Q: The target is a putative quinol monooxygenase from Desulfosediminicola: MNTVYVTATVKAKPGMEKSLARELSAVVPKVRSEKGCLRYDLHISTDDVSTFLFYEIWESKEALEAHAKAPTLTTLQEKIADMIVSGEVRTWSEMNILM

The starting binder is a nanobody of 126 residues: QVQLQESGGGLVQAGGSLRLSCAASGSISSIYVMGWYRQAPGKEREFVAGIFDDGRTYYADSVKGRFTISRDNAKNTVYLQMNSLKPEDTAVYYCAVSDEPLSWILLRFGTNNLYWGQGTQVTVSS

The two are predicted to dock like this:
Amino acid sequence: MNTVYVTATVKAKPGMEKSLARELSAVVPKVRSEKGCLRYDLHISTDDVSTFLFYEIWESKEALEAHAKAPTLTTLQEKIADMIVSGEVRTWSEMNILM
Amino acid sequence: QVQLQESGGGLVQAGGSLRLSCAASGSISSIYVMGWYRQAPGKEREFVAGIFDDGRTYYADSVKGRFTISRDNAKNTVYLQMNSLKPEDTAVYYCAVSDEPLSWILLRFGTNNLYWGQGTQVTVSS
Repeated sequence: MNTVYVTATVKAKPGMEKSLARELSAVVPKVRSEKGCLRYDLHISTDDVSTFLFYEIWESKEALEAHAKAPTLTTLQEKIADMIVSGEVRTWSEMNILM
Repeated sequence: QVQLQESGGGLVQAGGSLRLSCAASGSISSIYVMGWYRQAPGKEREFVAGIFDDGRTYYADSVKGRFTISRDNAKNTVYLQMNSLKPEDTAVYYCAVSDEPLSWILLRFGTNNLYWGQGTQVTVSS
């Protein structure tokens, strides 16, 4: 039983910031309805308006795998391919903090 | 620890063919994505081709129709069949793999969550 925490960052090409923001925003409600999605929040960097971050929580690795192959995400990636210069995805486990 | 062993590089005449292979070994549970990148002298490393555990493939436009990627999941091995080679295909070719489900989003644009090989030289003479 292993909840998965994800940070996913994408950086827009110069001049594509608004178009990228629009496409990323549009998928948020759809992804939030996917089975096993516990959190899916979009952020913009305070220091670099071309950089966006998804903070995600998935019920399990299986839920994340299903999301990774889902049409919502694969369609988004096709739409944004010409808008981005880079991206980064990391997964995390919650640390057990005692006293 | 993941180890990647590339092979199959070399010198070939324009119009010729080469087949690259890369076997992954070590402490890796499941490989969701395997792929090939290349770096020509003085240029940035660029994506060439990628293949997922479910068989979906992606190719850079510059190689589409000429290169074919495949994988053997039982052997954790990825292959790149390169046909109709051109001098501009000259580069060091790197194998890359990931055991993270979302790593495919980075296959074309990022490098985190990828294990990298040491590279194999491909030289295409005119």

Where do they meet?

A: At a site made of target helices and a strand. The structures and binding outcomes all come from computed predictions, with nothing measured. Numbering is sequential along each chain rather than by an antibody scheme.

The binder's CDR3 loop supplies most contacts. Its P101, L102, W104 and I105 lie against the helices, while L106, F109 and N113 follow target residues I84 to V89. From CDR1, Y32 hydrogen-bonds to target E65, and from CDR2, D53 forms a salt bridge with target K69.

Q: What does the mutation D99T in CDR3 do?

A: Predicted affinity is essentially unchanged. Aspartate and threonine both just graze target K61, so the charge seems to matter little. The starting sequence remains the working design.

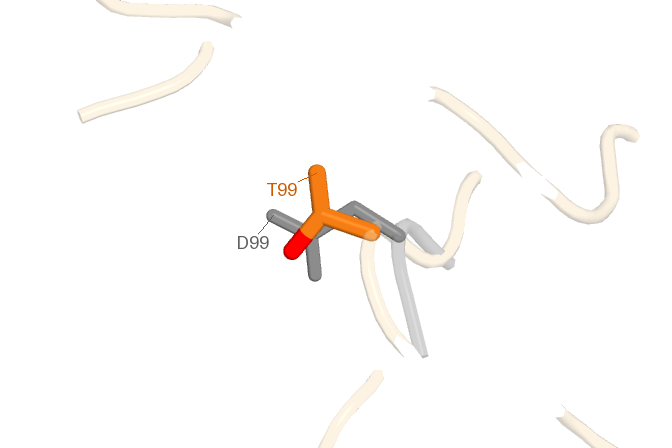
Binder mutation D99T is shown with the old side chain gray and the new one orange; target residues, blue in other close-ups, are too distant to appear. Throughout, dashed lines are the polar contacts of just the one model drawn; a bond that most other predictions lack is treated as absent in the text.

Q: How about Y32D, R56K, I105L and F109S together?

A: This candidate is predicted to weaken binding and is dropped. Beforehand, Y32 bonds to target E65, R56 skims target K69 and T74, I105 meets target Q77, and F109 covers target I84 and S86. Afterward the binder cannot be placed reliably, and no single mutation can be blamed.

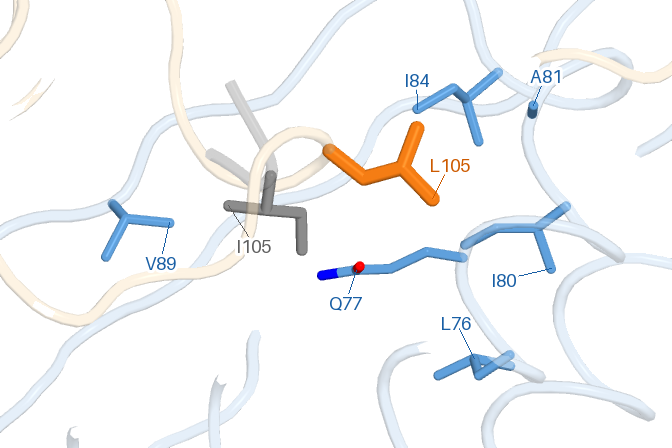
Binder mutation I105L is shown among target L76, Q77, I80, A81, I84 and V89.

Q: And L114D, toward the end of CDR3?

A: It is expected to enhance affinity, and it enters the working design. Neither residue keeps steady contact with the target, so the effect looks indirect. Elsewhere, binder F52 and D54 now rest against target K69, and binder T111 gains a hydrogen bond to the backbone of target G87.

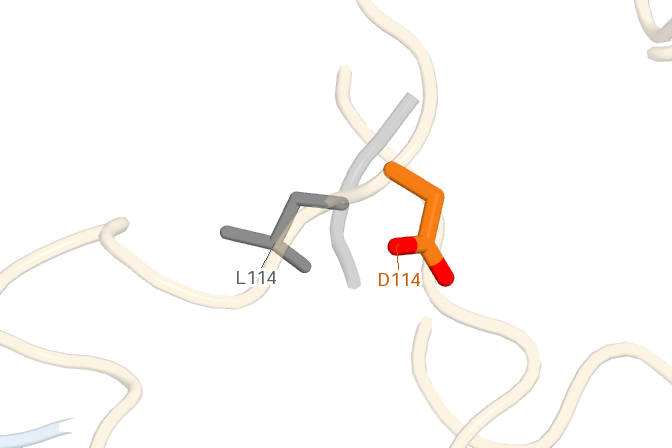
Binder mutation L114D is shown, with no target residue near enough to draw.

Q: What happens with N112D nearby?

A: Predicted affinity decreases sharply, so N112 stays. The asparagine lies against target E88 and V89 and hydrogen-bonds to the V89 backbone, whereas the candidate has no dependable pose. Aspartate's side chain cannot donate a hydrogen bond, and its charge may repel target E88.

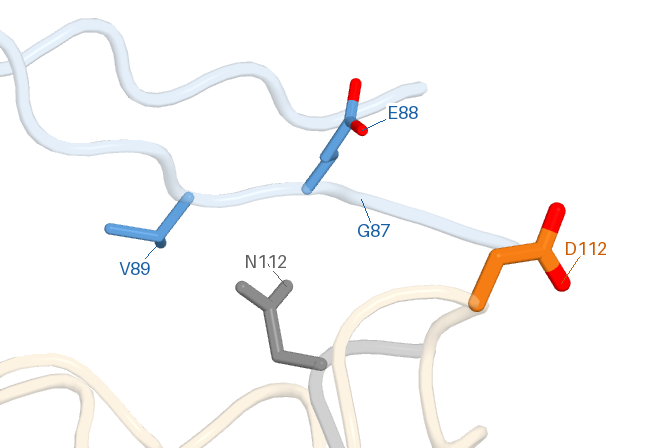
Binder mutation N112D is laid onto the earlier design's pose, beside target G87, E88 and V89.

Q: What about T111R?

A: That is expected to reduce affinity, and the working design is unchanged. Threonine bonds to the backbone of target G87. Arginine may forfeit that bond here, though the complex is too uncertain to tell.

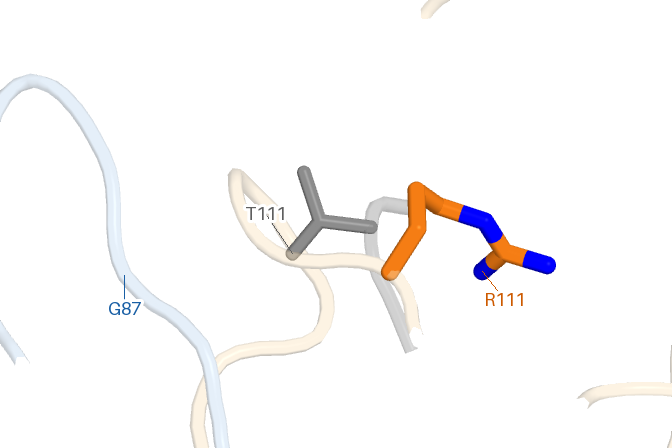
Binder mutation T111R appears beside target G87.

Q: How does L102F fare?

A: It is predicted to weaken binding greatly, so leucine is kept. L102 fits between target L64, A68 and V89, where helix meets strand. No credible pose emerges with phenylalanine, perhaps because its rigid ring is too bulky for that space.

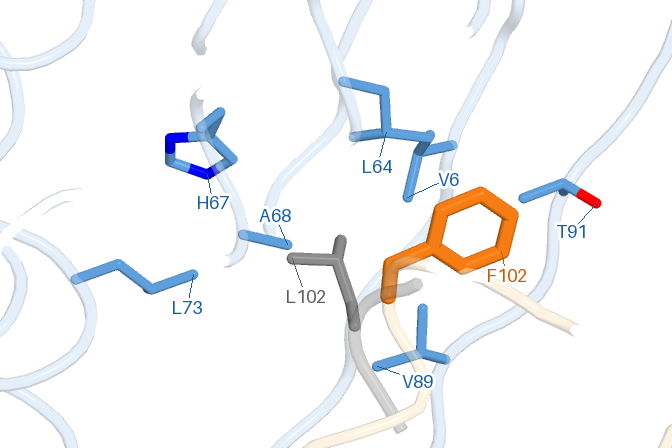
Binder mutation L102F is drawn with target V6, L64, H67, A68, L73, V89 and T91.

Q: And R108Y?

A: Predicted affinity decreases steeply, and R108 remains. Arginine leans on target A81 and hydrogen-bonds to its backbone. The candidate's placement is unresolved, but a stiff tyrosine probably cannot reproduce that flexible reach.

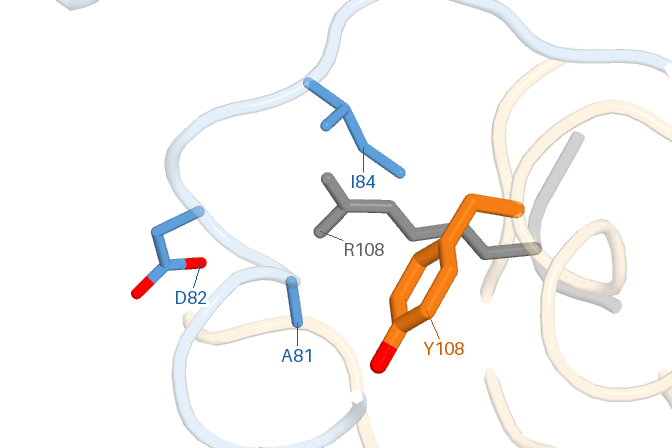
Binder mutation R108Y appears with target A81, D82 and I84.

Q: What comes of combining D99T, E100R, L106F and T111R?

A: The combination is predicted to strengthen binding, and all four join the working design. T99 only brushes target K61. Where E100 hydrogen-bonds to target T91, R100 lies against it and bonds to the backbone of target V89. F106 keeps leucine's contacts with target G87, E88 and V89 and also reaches target V10. R111 trades threonine's backbone bond for a salt bridge with target E88.

Elsewhere, binder S103 and I105 engage target Q77 and binder W104 meets target A81, while binder F52 leaves target K69 and binder L102 leaves target L64 and A68. No one mutation can take the credit. Since T111R alone lowers predicted affinity, its value apparently depends on its neighbors.

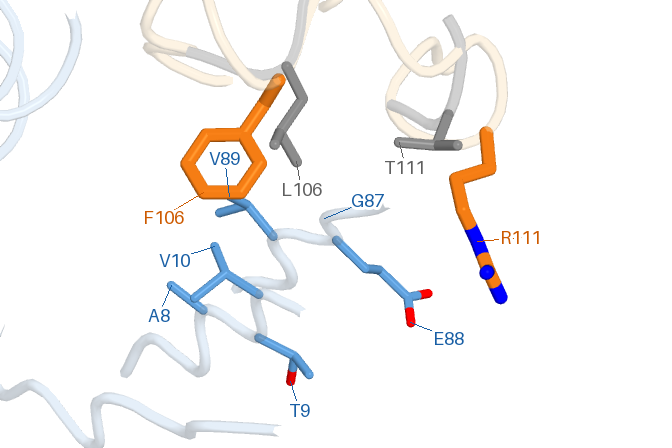
Binder mutations L106F and T111R are shown with target A8, T9, V10, G87, E88 and V89.

Q: What does F109T do from there?

A: It is expected to reduce affinity substantially and is discarded. Phenylalanine spreads across target I84, V85, S86 and G87, while threonine, likely too short, holds no lasting contact. Binder R100, S103 and W104 also lose contacts, although W104 picks up target T74.

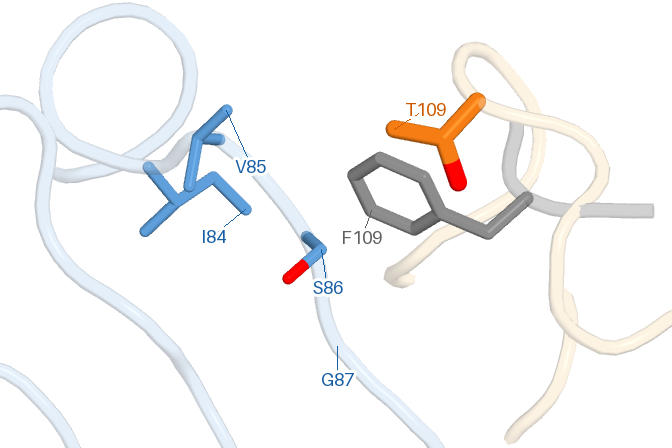
Binder mutation F109T faces target I84, V85, S86 and G87.

Q: How about P101H, S103G, I105V and F109M as one candidate?

A: Predicted affinity decreases markedly, so none is kept. P101 sits on target L64 and E65, S103 bonds to target Q77, I105 touches target Q77, A81 and I84, and F109 spans target I84 to G87. With all four replaced, no trustworthy pose remains, and their effects cannot be separated.

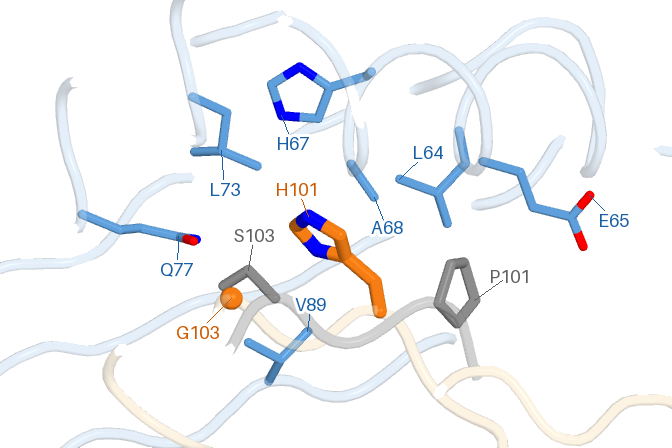
Binder mutations P101H and S103G appear with target L64, E65, H67, A68, L73, Q77 and V89.

Q: What about N112Y?

A: This is predicted to weaken binding severely, and asparagine stays. It now hydrogen-bonds to the backbone at both target G87 and V89, while the tyrosine candidate cannot be positioned with confidence. Together with N112D, this suggests the strand's edge needs a small, neutral amide.

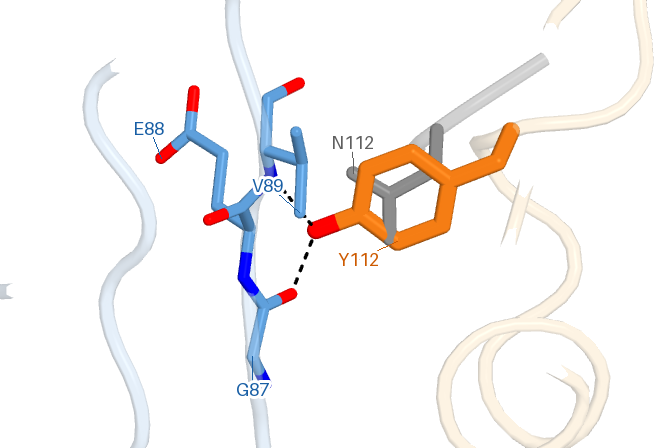
Binder mutation N112Y is drawn beside target G87, E88 and V89.

Q: And F109G?

A: Predicted affinity decreases, so F109 is retained. Glycine has no side chain to cover target I84 to G87, and binder R111 loses its salt bridge to target E88. The contacts do not explain why the penalty is milder than with threonine.

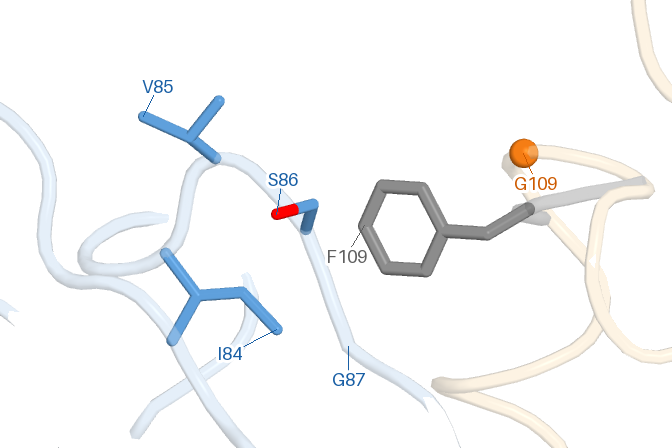
Binder mutation F109G is shown against target I84, V85, S86 and G87.

Q: What is the effect of W104I?

A: It is expected to enhance affinity greatly, and this candidate becomes the working design. Tryptophan contacts target Q77 and A81, and isoleucine keeps only Q77. Around it, binder S103 exchanges its hydrogen bond to target Q77 for packing against target A68 and L73. Binder R56 reaches target K69, and binder I105 leaves target A81 and I84. Removing the bulky ring may let the loop settle more snugly against the helices.

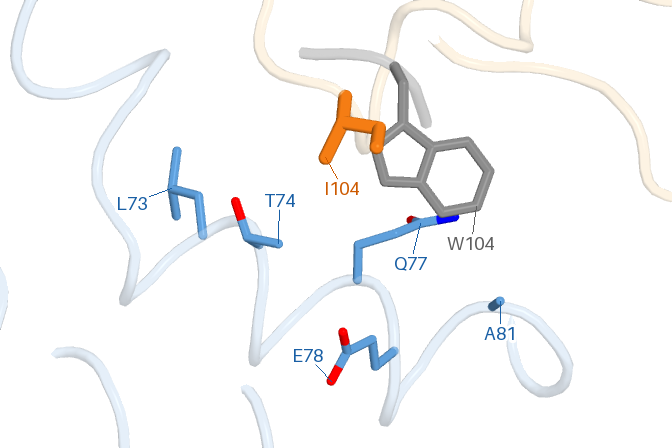
Binder mutation W104I appears with target L73, T74, Q77, E78 and A81.

Q: How does R111L compare with that?

A: Predicted affinity decreases by a wide margin, so arginine stays. R111 lies along target E88 and pairs with its charge, and the leucine candidate has no reliable pose. Leucine cannot form that salt bridge, which seems important in this version of the loop.

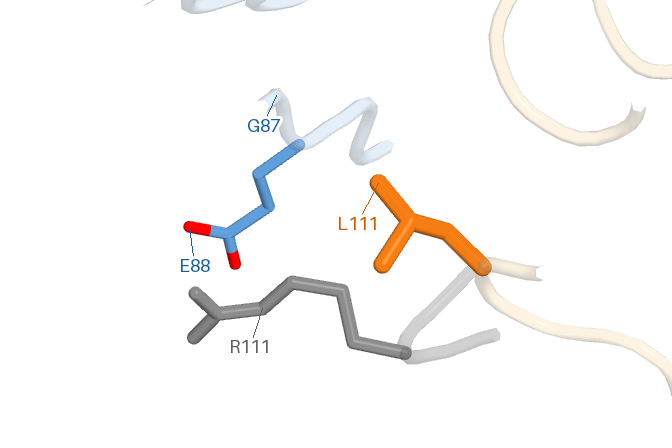
Binder mutation R111L is drawn beside target G87 and E88.

Q: What about P101A?

A: It is predicted to weaken binding and is set aside. Alanine touches target L64 and E65 just as proline does. However, binder D53 now sits near the like-charged target E65, and binder R108 loses its bond to the backbone of target I84. Proline's rigidity may therefore help hold the loop in shape.

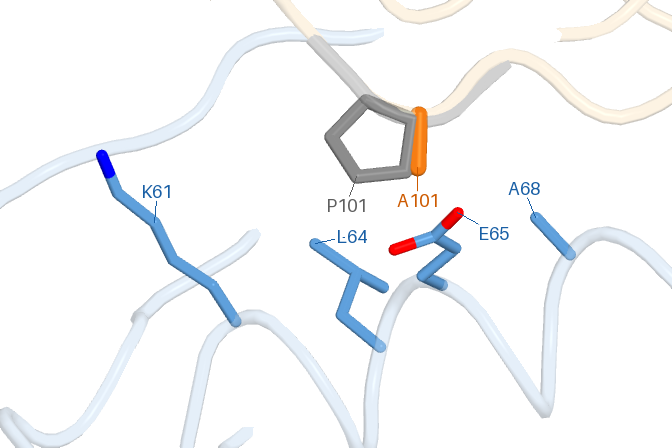
Binder mutation P101A is shown with target K61, L64, E65 and A68.

Q: And S103G by itself?

A: That is expected to reduce affinity sharply, so serine remains. It nestles against target A68 and L73, whereas glycine scarcely reaches target Q77. Binder I104 swaps its packing against Q77 for a backbone hydrogen bond, and binder I105 loses target L73 and L76. Glycine's flexibility plausibly unseats this stretch.

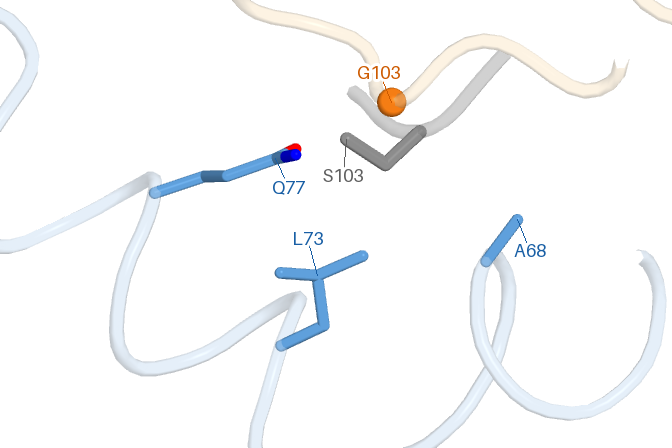
Binder mutation S103G appears with target A68, L73 and Q77.

Q: What does I105M do?

A: Predicted affinity decreases, and I105 is kept. Isoleucine contacts target L73, L76, Q77 and I80. Methionine holds all but L73, which binder S103 also loses. The branched shape seems to fit this largely hydrophobic patch better than a flexible chain.

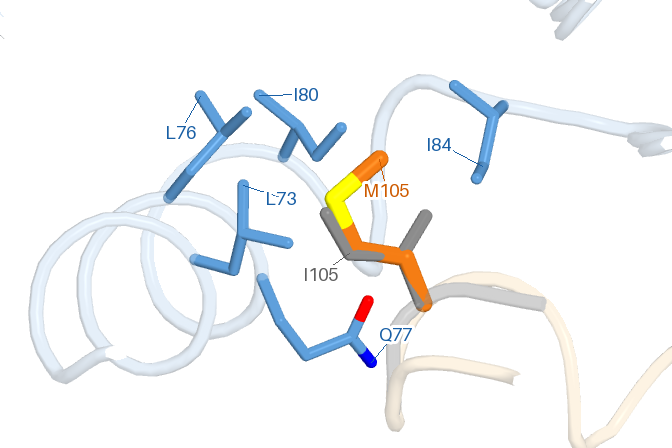
Binder mutation I105M is shown among target L73, L76, Q77, I80 and I84.

Q: And I105N at the same position?

A: It is predicted to weaken binding considerably and is not adopted. No convincing pose is found. Asparagine would bring a polar amide against target L73, L76 and I80, which probably costs more than methionine's change of shape.

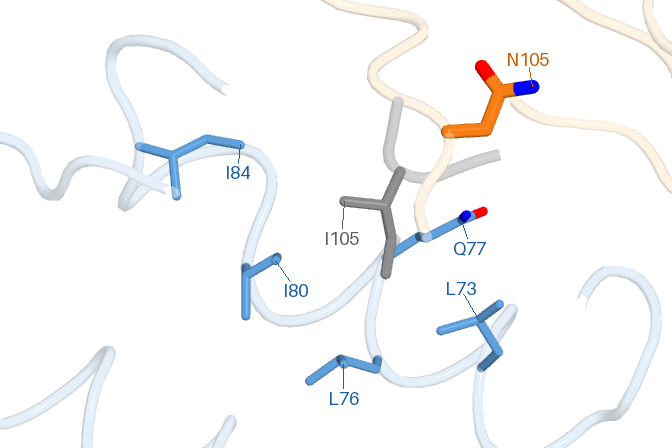
Binder mutation I105N is drawn with target L73, L76, Q77, I80 and I84.

Q: What about Y32H, R56N, L102M and F109L together?

A: They are expected to reduce affinity heavily, so the working design stands. In it, Y32 rests on target E65 and K69, R56 meets target K69, L102 grazes target A68 and V89, and F109 covers target I84 to G87. The candidate's pose is uncertain. Losing the F109 ring may contribute, but nothing isolates it here.

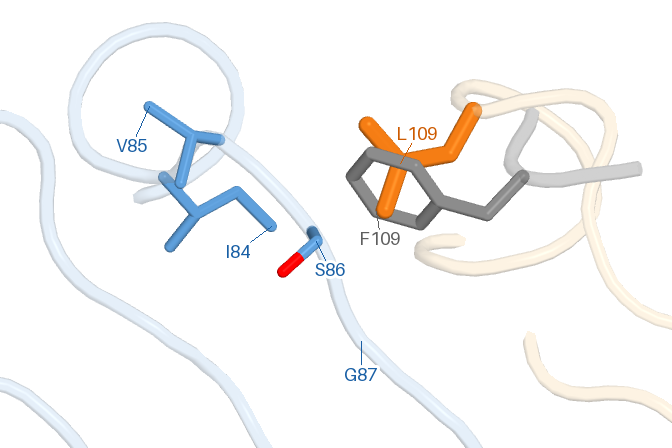
Binder mutation F109L appears beside target I84, V85, S86 and G87.

Q: Which design comes out best overall?

A: The one carrying D99T, E100R, W104I, L106F, T111R and L114D. Its modelled interface is confident, and its predicted affinity is far above that of the start.

Its sequence is: QVQLQESGGGLVQAGGSLRLSCAASGSISSIYVMGWYRQAPGKEREFVAGIFDDGRTYYADSVKGRFTISRDNAKNTVYLQMNSLKPEDTAVYYCAVSTRPLSIIFLRFGRNNDYWGQGTQVTVSS

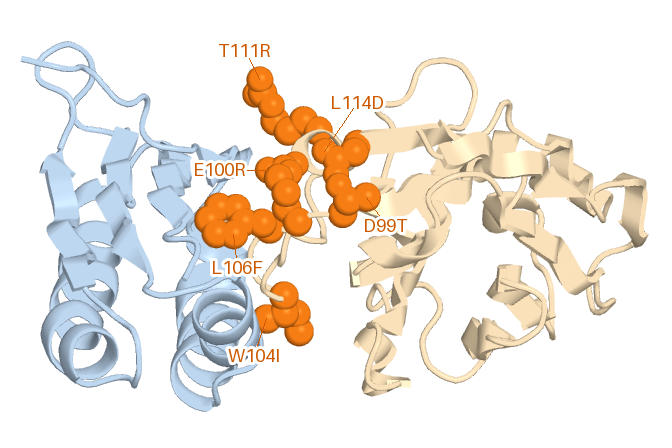
The whole final complex is shown with the target pale blue, the binder pale orange and the side chains that differ from the start as orange spheres.

Q: So what does this target want from a binder?

A: The predictions favor a CDR3 that grips both strand and helices. Along the strand, that means phenylalanine at binder position 109 over target I84 to G87, and asparagine at 112 for backbone hydrogen bonds. Binder R100, F106 and R111 are favored as a group, bonding to the backbone of target V89, reaching target V10 and pairing with target E88, respectively.

Against the helices, they favor rigid proline at binder position 101, small serine at 103, isoleucine over tryptophan at 104, branched hydrophobic isoleucine at 105, and arginine at 108 to reach the target backbone. Binder D53 and D54 complement target K69, and aspartate is preferred to leucine at 114 despite making no steady contact.

The predictions argue against phenylalanine at binder position 102, tyrosine at 108 or 112, a negative charge at 112, a polar side chain at 105, added flexibility at 101 or 103, and giving up the F109 ring or the R111 salt bridge once it has formed.